# Side-chain swaps in a minibinder against nicotinate-nucleotide pyrophosphorylase

The target was bacterial nicotinate-nucleotide pyrophosphorylase [carboxylating].

Target sequence: MKGPLVPPTALLALARAALAEDVGRGDVTSLATVGPGPARGPASSPGSPSSSPASGRPSRSSTRQAGGGPVLGARRGGRPRRGRRGPRGRRGGARQILAAERVALNLVMRLSGVATLTSRYVETVRGTGARITDTRKTTPGLRALEKAAVRAGGGTNHRSGLDDGILIKDNHVALAGGVAEAVRRAREGAPHLLKVEVEVESSEELREALRAGADVILLDNMTPDEVRASVELVRVESPGTVVEVSGGVNLGTVRALAEAGPDLISVGALTHSASSADVSLEVEPC

Starting binder: DDDDDSDRFSEEAVKEFADIAYEILFAILAALLEEDDDVDDDDVYKIIKIFFKIYERLYREVRR

The two are predicted to dock like this:
């Protein structure tokens, strides 16, 4: 079993974005109730949110004494120490822990939902020859994680992106002047290790695709009877060709589609409609 | 066919989730350490404890 993992730098970028979203401009409750210092008696210009400093950018330096913030950010004879357990000045750690907990829970809850829904599809088609696979209909930024969750649920992964396989659809067919020509051009122009898949809308197109040497036939929005007829044709004329079904698939329809004999059933709902699992009740807040 | 029952994950699925959870935790820790010198060893320990609580929940899902 193989599938793409998110490169470590991309996963770090996701974590940064998720943490930034949750913290935003800061913990408004703490900022509103424990201000940076007692000299703020009036909600004067220093107390205005905009006084969160023109100097905000210096925090690019990791030497910016992580401490800083609040009452403890001021000079009091000694320099603040990292790790010193202080009153308000060291409250950065609590904010970071709360944000980290929420981000971790949110991602795990989402991914558990994807895996759970996938396992229901996989179980529903058990005993047929069909495998459940995902699509490109993923949450922006979460694709690699969501595809990993599909694998955890017993599914397989479709191409990871537009650069990871050739899928000829109706608009490509029209521009090429027919299915056979589209397949031929894809064969000649694509890296030889990539599979060529073509969507067909009729038995005539199916025969043309098979004669042109397509590796995978995509049957989109077909009934189980139409799928069965197409599978039978493929098994007679090109038994090594993979048959994939897509479109209109849900838990109520997937079994009948699977019994029609395709090799793959792709389900967009695995990654775009799965409910998040509720994990928050079992994890104690800090 | 899964002997446990049809509404729970297999042991392999739990391991895959654990791997995903580890990658997420590691990325969150790396982002926190990158952005804020206020994160000390005690804070890291608390975040790791959160991870173990999440993992325990996933483990219960498998057994249920």
């Amino acid at each position: 079993m193989k599938g793409p993992l998110v490169p470590p730098t991309a996963l770090l970028a996701l974590a940064r974005a998720a943490l930034a979203e949750d913290v935003g401009r800061g913990d408004v409750t703490s900022l509103a109730t424990v201000g940076p210092g007692p000299a703020r008696g009036p909600a004067s210009s220093p107390g205005s949110p905009s006084s969160s400093p023109a100097s905000g950018r210096p925090s690019r330096s990791s030497t910016r004494q992580a401490g800083g913030g609040p009452v403890l950010g001021a000079r009091r004879g000694g320099r603040p120490r990292r790790g010193r357990r202080g009153p308000r000045g060291r409250r950065g750690g609590a904010r970071q822990i709360l944000a980290a907990e929420r981000v971790a829970l949110n991602l795990v809850m989402r991914l558990s939902g994807v895996a759970t829904l996938t396992s229901r599809y996989v179980e529903t088609v058990r005993g047929t020859g069909a495998r459940i696979t995902d699509t490109r209909k993923t949450t922006p930024g979460l694709r690699a994680l969501e595809k990993a969750a599909v694998r955890a649920g017993g599914g397989t992964n479709h191409r990871s992106g537009l650069d990871d396989g050739i899928l000829i659809k109706d608009n490509h067919v029209a521009l090429a002047g027919g299915v056979a020509e589209a397949v031929r051009r894809a064969r000649e122009g694509a890296p030889h290790l990539l599979k060529v898949e073509v969507e067909v809308e009729s038995s005539e197109e199916l025969r043309e695709a098979l004669r042109a040497g397509a590796d995978v036939i995509l049957l989109d929005n077909m009934t189980p009877d139409e799928v069965r007829a197409s599978v039978e044709l493929v098994r007679v004329e090109s038994p090594g060709t993979v048959v994939e079904v897509s479109g209109g698939v849900n838990l109520g329809t997937v079994r009948a589609l699977a019994e029609a004999g395709p090799d793959l059933i792709s389900v967009g709902a695995l990654t775009h409609s799965a409910s998040s699992a509720d994990v928050s009740l079992e994890v104690e807040p800090c | 066919d899964d002997d446990d029952d049809s509404d729970r994950f297999s042991e392999e699925a739990v391991k895959e989730f654990a791997d995903i959870a580890y990658e997420i935790l590691f990325a969150i820790l790396a982002a926190l350490l990158e952005e804020d010198d206020d994160v000390d060893d005690d804070d890291v320990y608390k975040i790791i404890k959160i991870f173990f609580k999440i993992y325990e929940r996933l483990y219960r899902e498998v057994r249920r």

All structures and binding effects described here were predicted by computation, not measured.

## The two helices and the loops

The first mutant combined I20V in the binder's first helix with V39Y in the loop between its helices. The starting design had no reliable placement on the target, so none of its residues had assignable contacts. Predicted binding was essentially unchanged. The mutant's placement was also uncertain, and the starting design remained the incumbent, the best design so far.

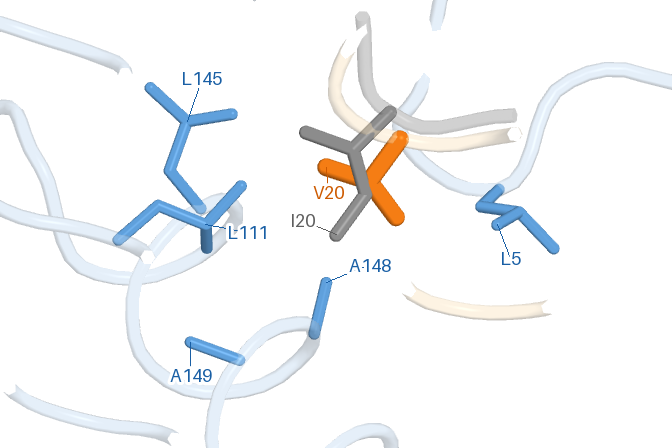
Binder swap I20V, with the old side chain in gray, the new one in orange, and target residues L5, L111, L145, A148 and A149 in blue. The close-ups each come from a single predicted structure, whose polar contacts are dashed; the text goes by what most predictions agree on, which may be fewer bonds.

Next came F9L and D37N in loops and I47Y in the second helix, again at positions without known partners. The swaps left predicted binding about where it was. No dependable binding geometry emerged to interpret, and they were dropped.

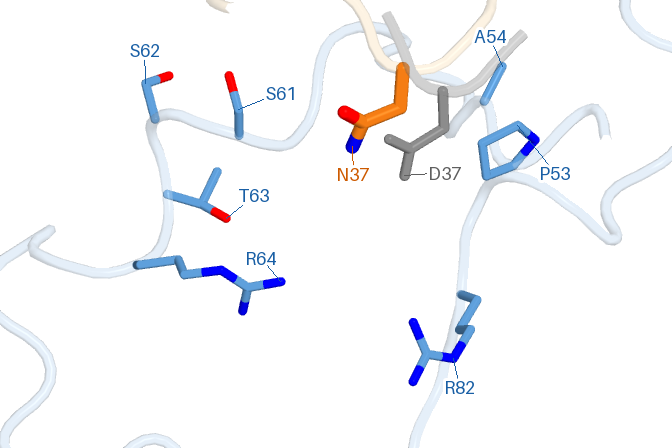
Binder swap D37N, shown with target residues including S62, T63, R64 and R82.

A30W and R57Y put an aromatic ring on each helix, replacing residues whose contacts were undefined. This mutant was expected to bind about as well as the incumbent. W30 lay against target L12 and Y57 against target V279, but these nonpolar contacts brought no evident advantage, and neither swap was kept.

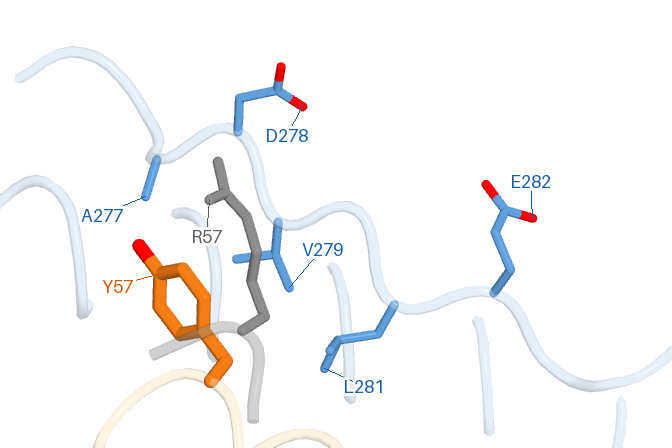
Binder swap R57Y, shown with target A277, D278, V279, L281 and E282.

D43F and L58F replaced an acid and a leucine in the second helix, both without established partners. Predicted binding stayed level. F43 met target G93, Q96 and I97, and F58 met target S112. Adding rings at these sites was apparently not enough, and the incumbent stood.

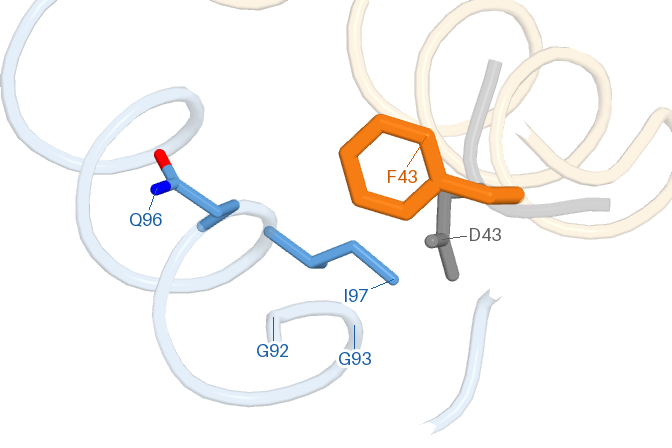
Binder swap D43F, shown with target G92, G93, Q96 and I97.

The conservative pair D1E and I47L altered the binder's N-terminus and second helix, where contacts were likewise unresolved. The pair was predicted to make little difference to binding. The mutant had no trustworthy placement and was set aside.

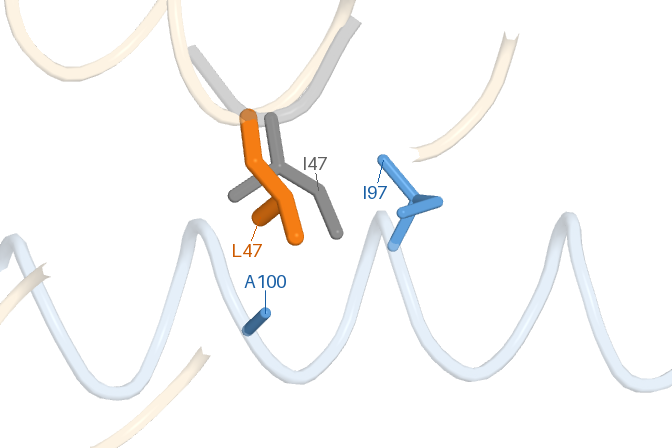
Binder swap I47L, shown with target I97 and A100.

## The first helix and the connecting loop

D19Q and F26T removed a charge and a large ring from the first helix, at two more positions with undefined contacts. Predicted binding was improved, and this mutant became the incumbent. Q19 rested on target L5, while T26 had no consistent partner. A neutral glutamine may suit a leucine neighbor better than aspartate does, or losing the ring may have helped the helix settle. The two effects were not separated.

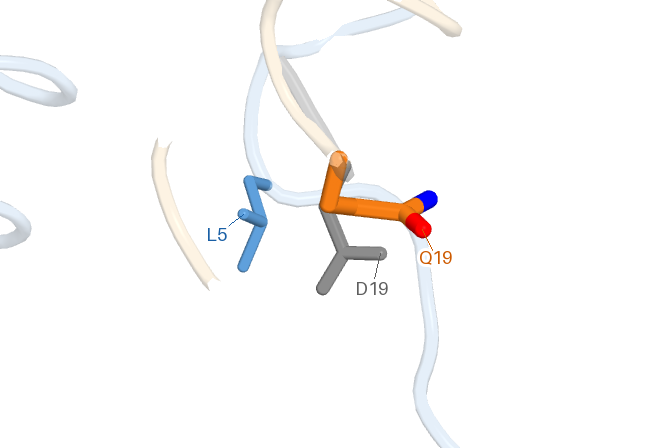
Binder swap D19Q, shown with target L5.

I20L and V39L followed. Binder I20 had touched target L5 and A148, whereas V39 had no lasting contact. The mutant was expected to be a stronger binder, and both swaps were carried forward. L20 kept the contact with target A148, and L39 reached target Q96. The binder also shifted, bringing F51 onto target A100 and A104, and L58 onto target V108. Leucine's shape at one or both positions may have seated the second helix better. Valine and tyrosine had not helped at these positions, though they were tested in the starting background.

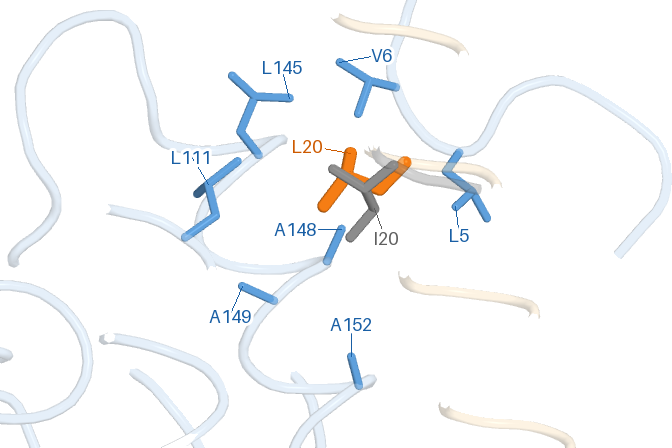
Binder swap I20L, shown with target residues including L5, L111, L145 and A148.

Y22G and Y45D each removed a tyrosine, one per helix, that had no stable contact with the target. Predicted binding was about the same, so the incumbent was retained. The binder moved, but neither new residue engaged the target, suggesting that the rings had contributed little at this stage.

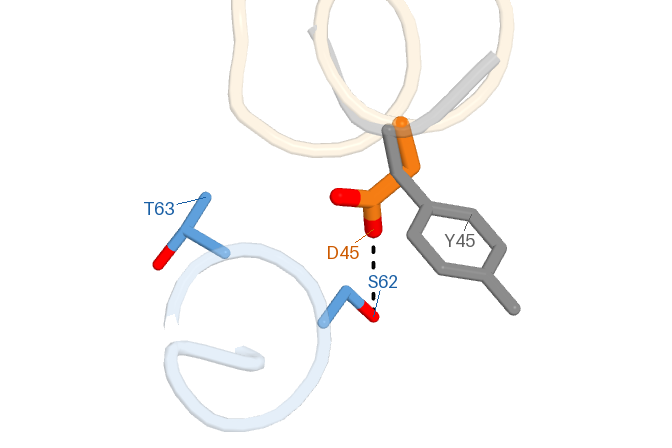
Binder swap Y45D, with the old binder overlaid on the new placement and target S62 and T63 shown.

E34Q and D38F removed two acids around the end of the first helix. E34 had formed a salt bridge with target R16, and D38 had only grazed target R84. No real change in binding was predicted, and the pair was not adopted. Q34 hydrogen-bonded to target R16, F38 lay against target R85 and G92, and a shift let binder R57 form a salt bridge with target E282. The new contacts may simply have offset the lost charge pair.

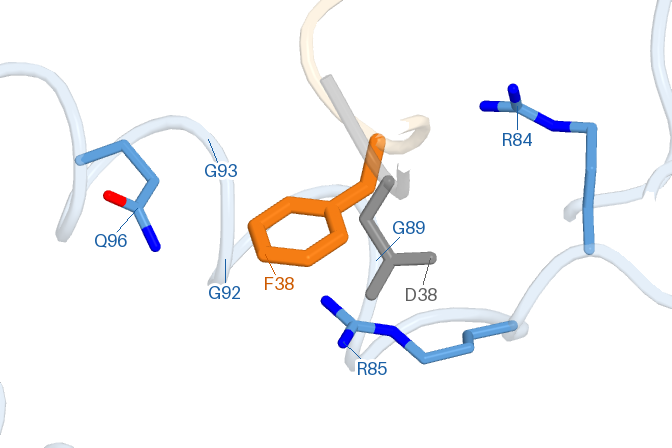
Binder swap D38F, shown with target residues including R84, R85 and G92.

## The helical faces

In the next mutant, E16T was paired with I28L. E16 had touched target L5 and formed a salt bridge with target R151, while I28 had sat among target L19, A100, V103 and A104. Predicted binding held steady, leaving the incumbent in place. T16 contacted target L5 and A152, and L28 exchanged target A100 for A15. As the binder moved, its F17 lost target L111. This looked like an even trade, and it suggested that the salt bridge was dispensable.

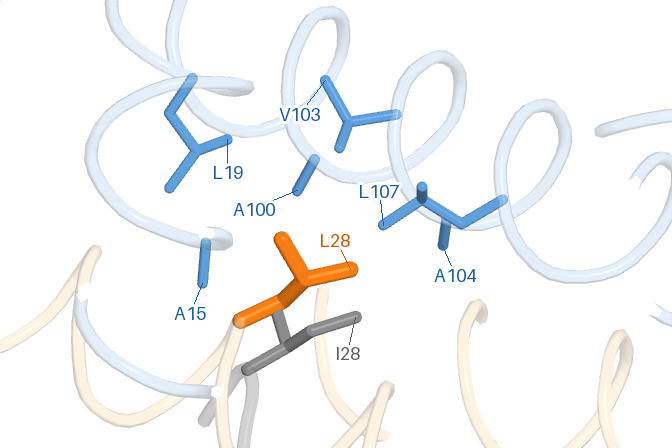
Binder swap I28L, shown with target A15, L19, A100, V103, A104 and L107.

E23R, L25V and F51L were made together. E23 had lain against target P4 and L5 and hydrogen-bonded to the backbone of target L5 and V6. L25 had touched target A104, and F51 both A100 and A104. The swaps were predicted to diminish binding and were discarded.

R23 kept only the hydrogen bond to target V6, V25 scarcely reached target A104, and L51 had no steady partner. In the shifted complex, binder Q19 lost target L5, although binder D38 gained a salt bridge with target R85. The smaller side chains probably covered the target's alanines less well, and the charge reversal may have loosened the hold on its N-terminal loop. No single swap could be blamed.

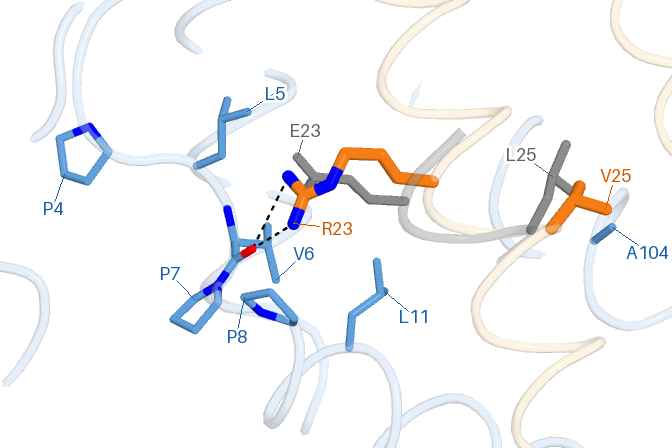
Binder swaps E23R and L25V, shown with target residues including P4, L5, V6 and A104.

A13R lengthened a side chain in the first helix, and L58A shortened one in the second. A13 had just brushed target A152, and L58 had rested on target V108. This combination was predicted to boost binding and became the incumbent. The binder shifted, with R13 lying along target A152 and G154, and A58 making only slight contact with target V108. Arginine formed no salt bridge, so any benefit from it may have come from its reach. The smaller residue at 58 could also have eased the repositioning.

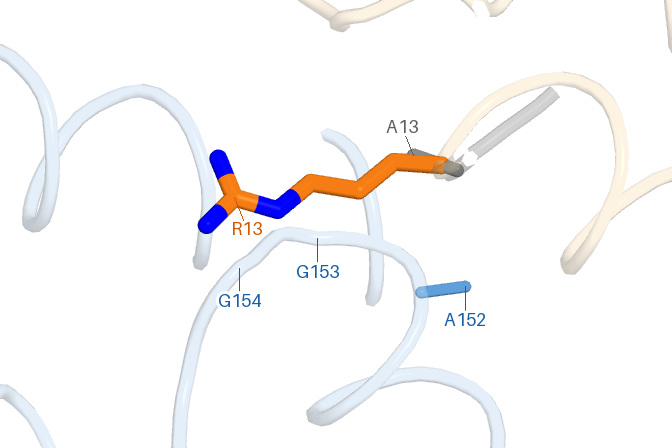
Binder swap A13R, shown with target A152, G153 and G154.

A21I and I24V in the first helix were then combined with Y45D in the second. A21 had made marginal contact with target V108, I24 had touched target L107 and L145, and Y45 had no regular partner. Predicted binding was improved, and all three swaps were kept.

I21 now pressed against target V108, V24 retained only target L107, and D45 stayed unengaged. The binder moved so that L20 gained target L111 and K53 gained target L281, while E16 lost its salt bridge to target R151 and I28 lost target A100. More nonpolar bulk at 21 with less at 24 plausibly matched the target helix better. Y45D had shown no benefit alongside Y22G, but its share here was not isolated.

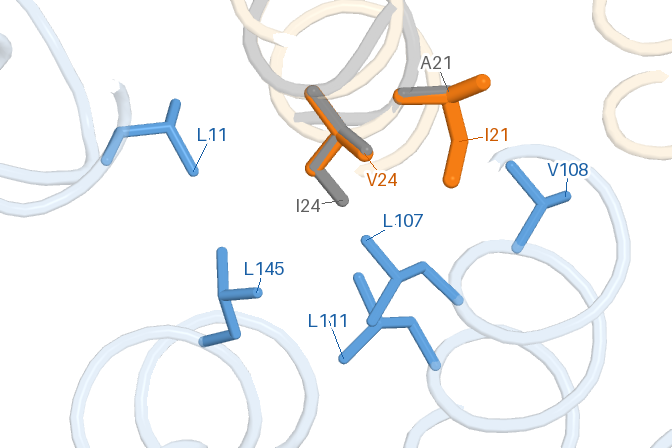
Binder swaps I24V and A21I, with the old binder overlaid on the new placement and target L11, L107, V108, L111 and L145 shown.

## The N-terminal part of the second helix

D41W and I48P changed residues facing a target loop, where D41 had contacted target R76 and I48 had lightly touched target L72 and A74. The mutant was expected to be a far weaker binder and was rejected. W41 only skimmed target L72, and P48 made no sustained contact. The binder shifted, and its I47 lost target A100 while its I28 regained it. Proline lacks the backbone hydrogen-bond donor that a helix needs, so distortion of the second helix was a likely cause, although the bulky tryptophan may have contributed.

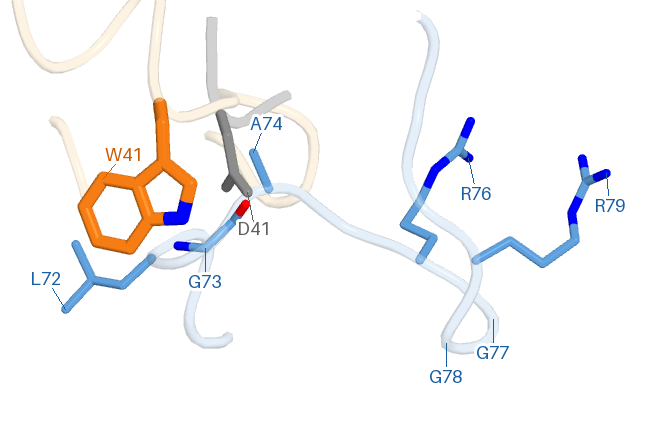
Binder swap D41W, shown with target residues including L72, A74 and R76.

## The complete interface

The best design carried D19Q, F26T, I20L, V39L, A13R, L58A, A21I, I24V and Y45D. It was expected to be a far stronger binder than the starting design, and its interface was modelled with confidence.

Final binder: DDDDDSDRFSEERVKEFAQLIYEVLTAILAALLEEDDDLDDDDVDKIIKIFFKIYERAYREVRR

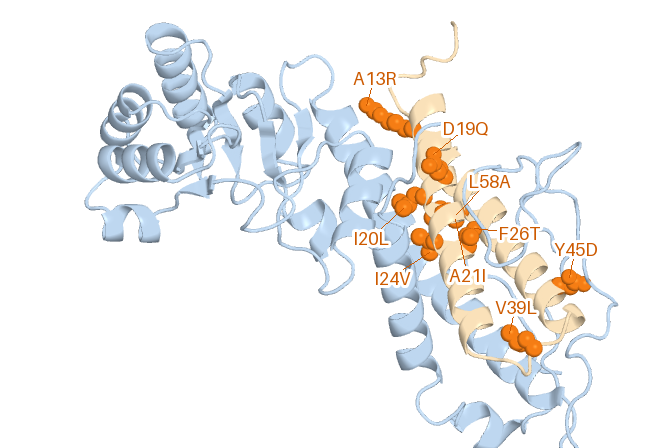
The whole final complex, with the target in pale blue, the binder in pale orange, and side chains that differ from the start as orange spheres.

## What the target wants from a binder

The predictions favored two helices presenting nonpolar side chains to the target helix that runs through A100, A104 and V108. On the binder's first helix, F17 covered target S112, A115 and A152, and L20 met target L111, A148 and A149. I21 sat on target V108 and the compact V24 on target L107, while L25, I28 and L32 together covered target L19, A100, V103 and A104. From the second helix, I47, F51 and I54 lined the target from I97 to V108.

At the edges, the favored design used mostly polar side chains: a neutral Q19 and an acidic E23 hydrogen-bonding to the target's N-terminal backbone, a long R13 beside target A152, and E34 paired with target R16, where glutamine also appeared tolerable. In the loop, L39 lay against target Q96. Because swaps were always made in groups, these preferences remained inferences.

The predictions argued against proline within the second helix together with tryptophan at 41, and against reversing the charge at 23 while shrinking 25 and 51. Added aromatic rings brought no predicted gain in the combinations tried, whereas the improved mutants mixed larger and smaller side chains or altered their branching.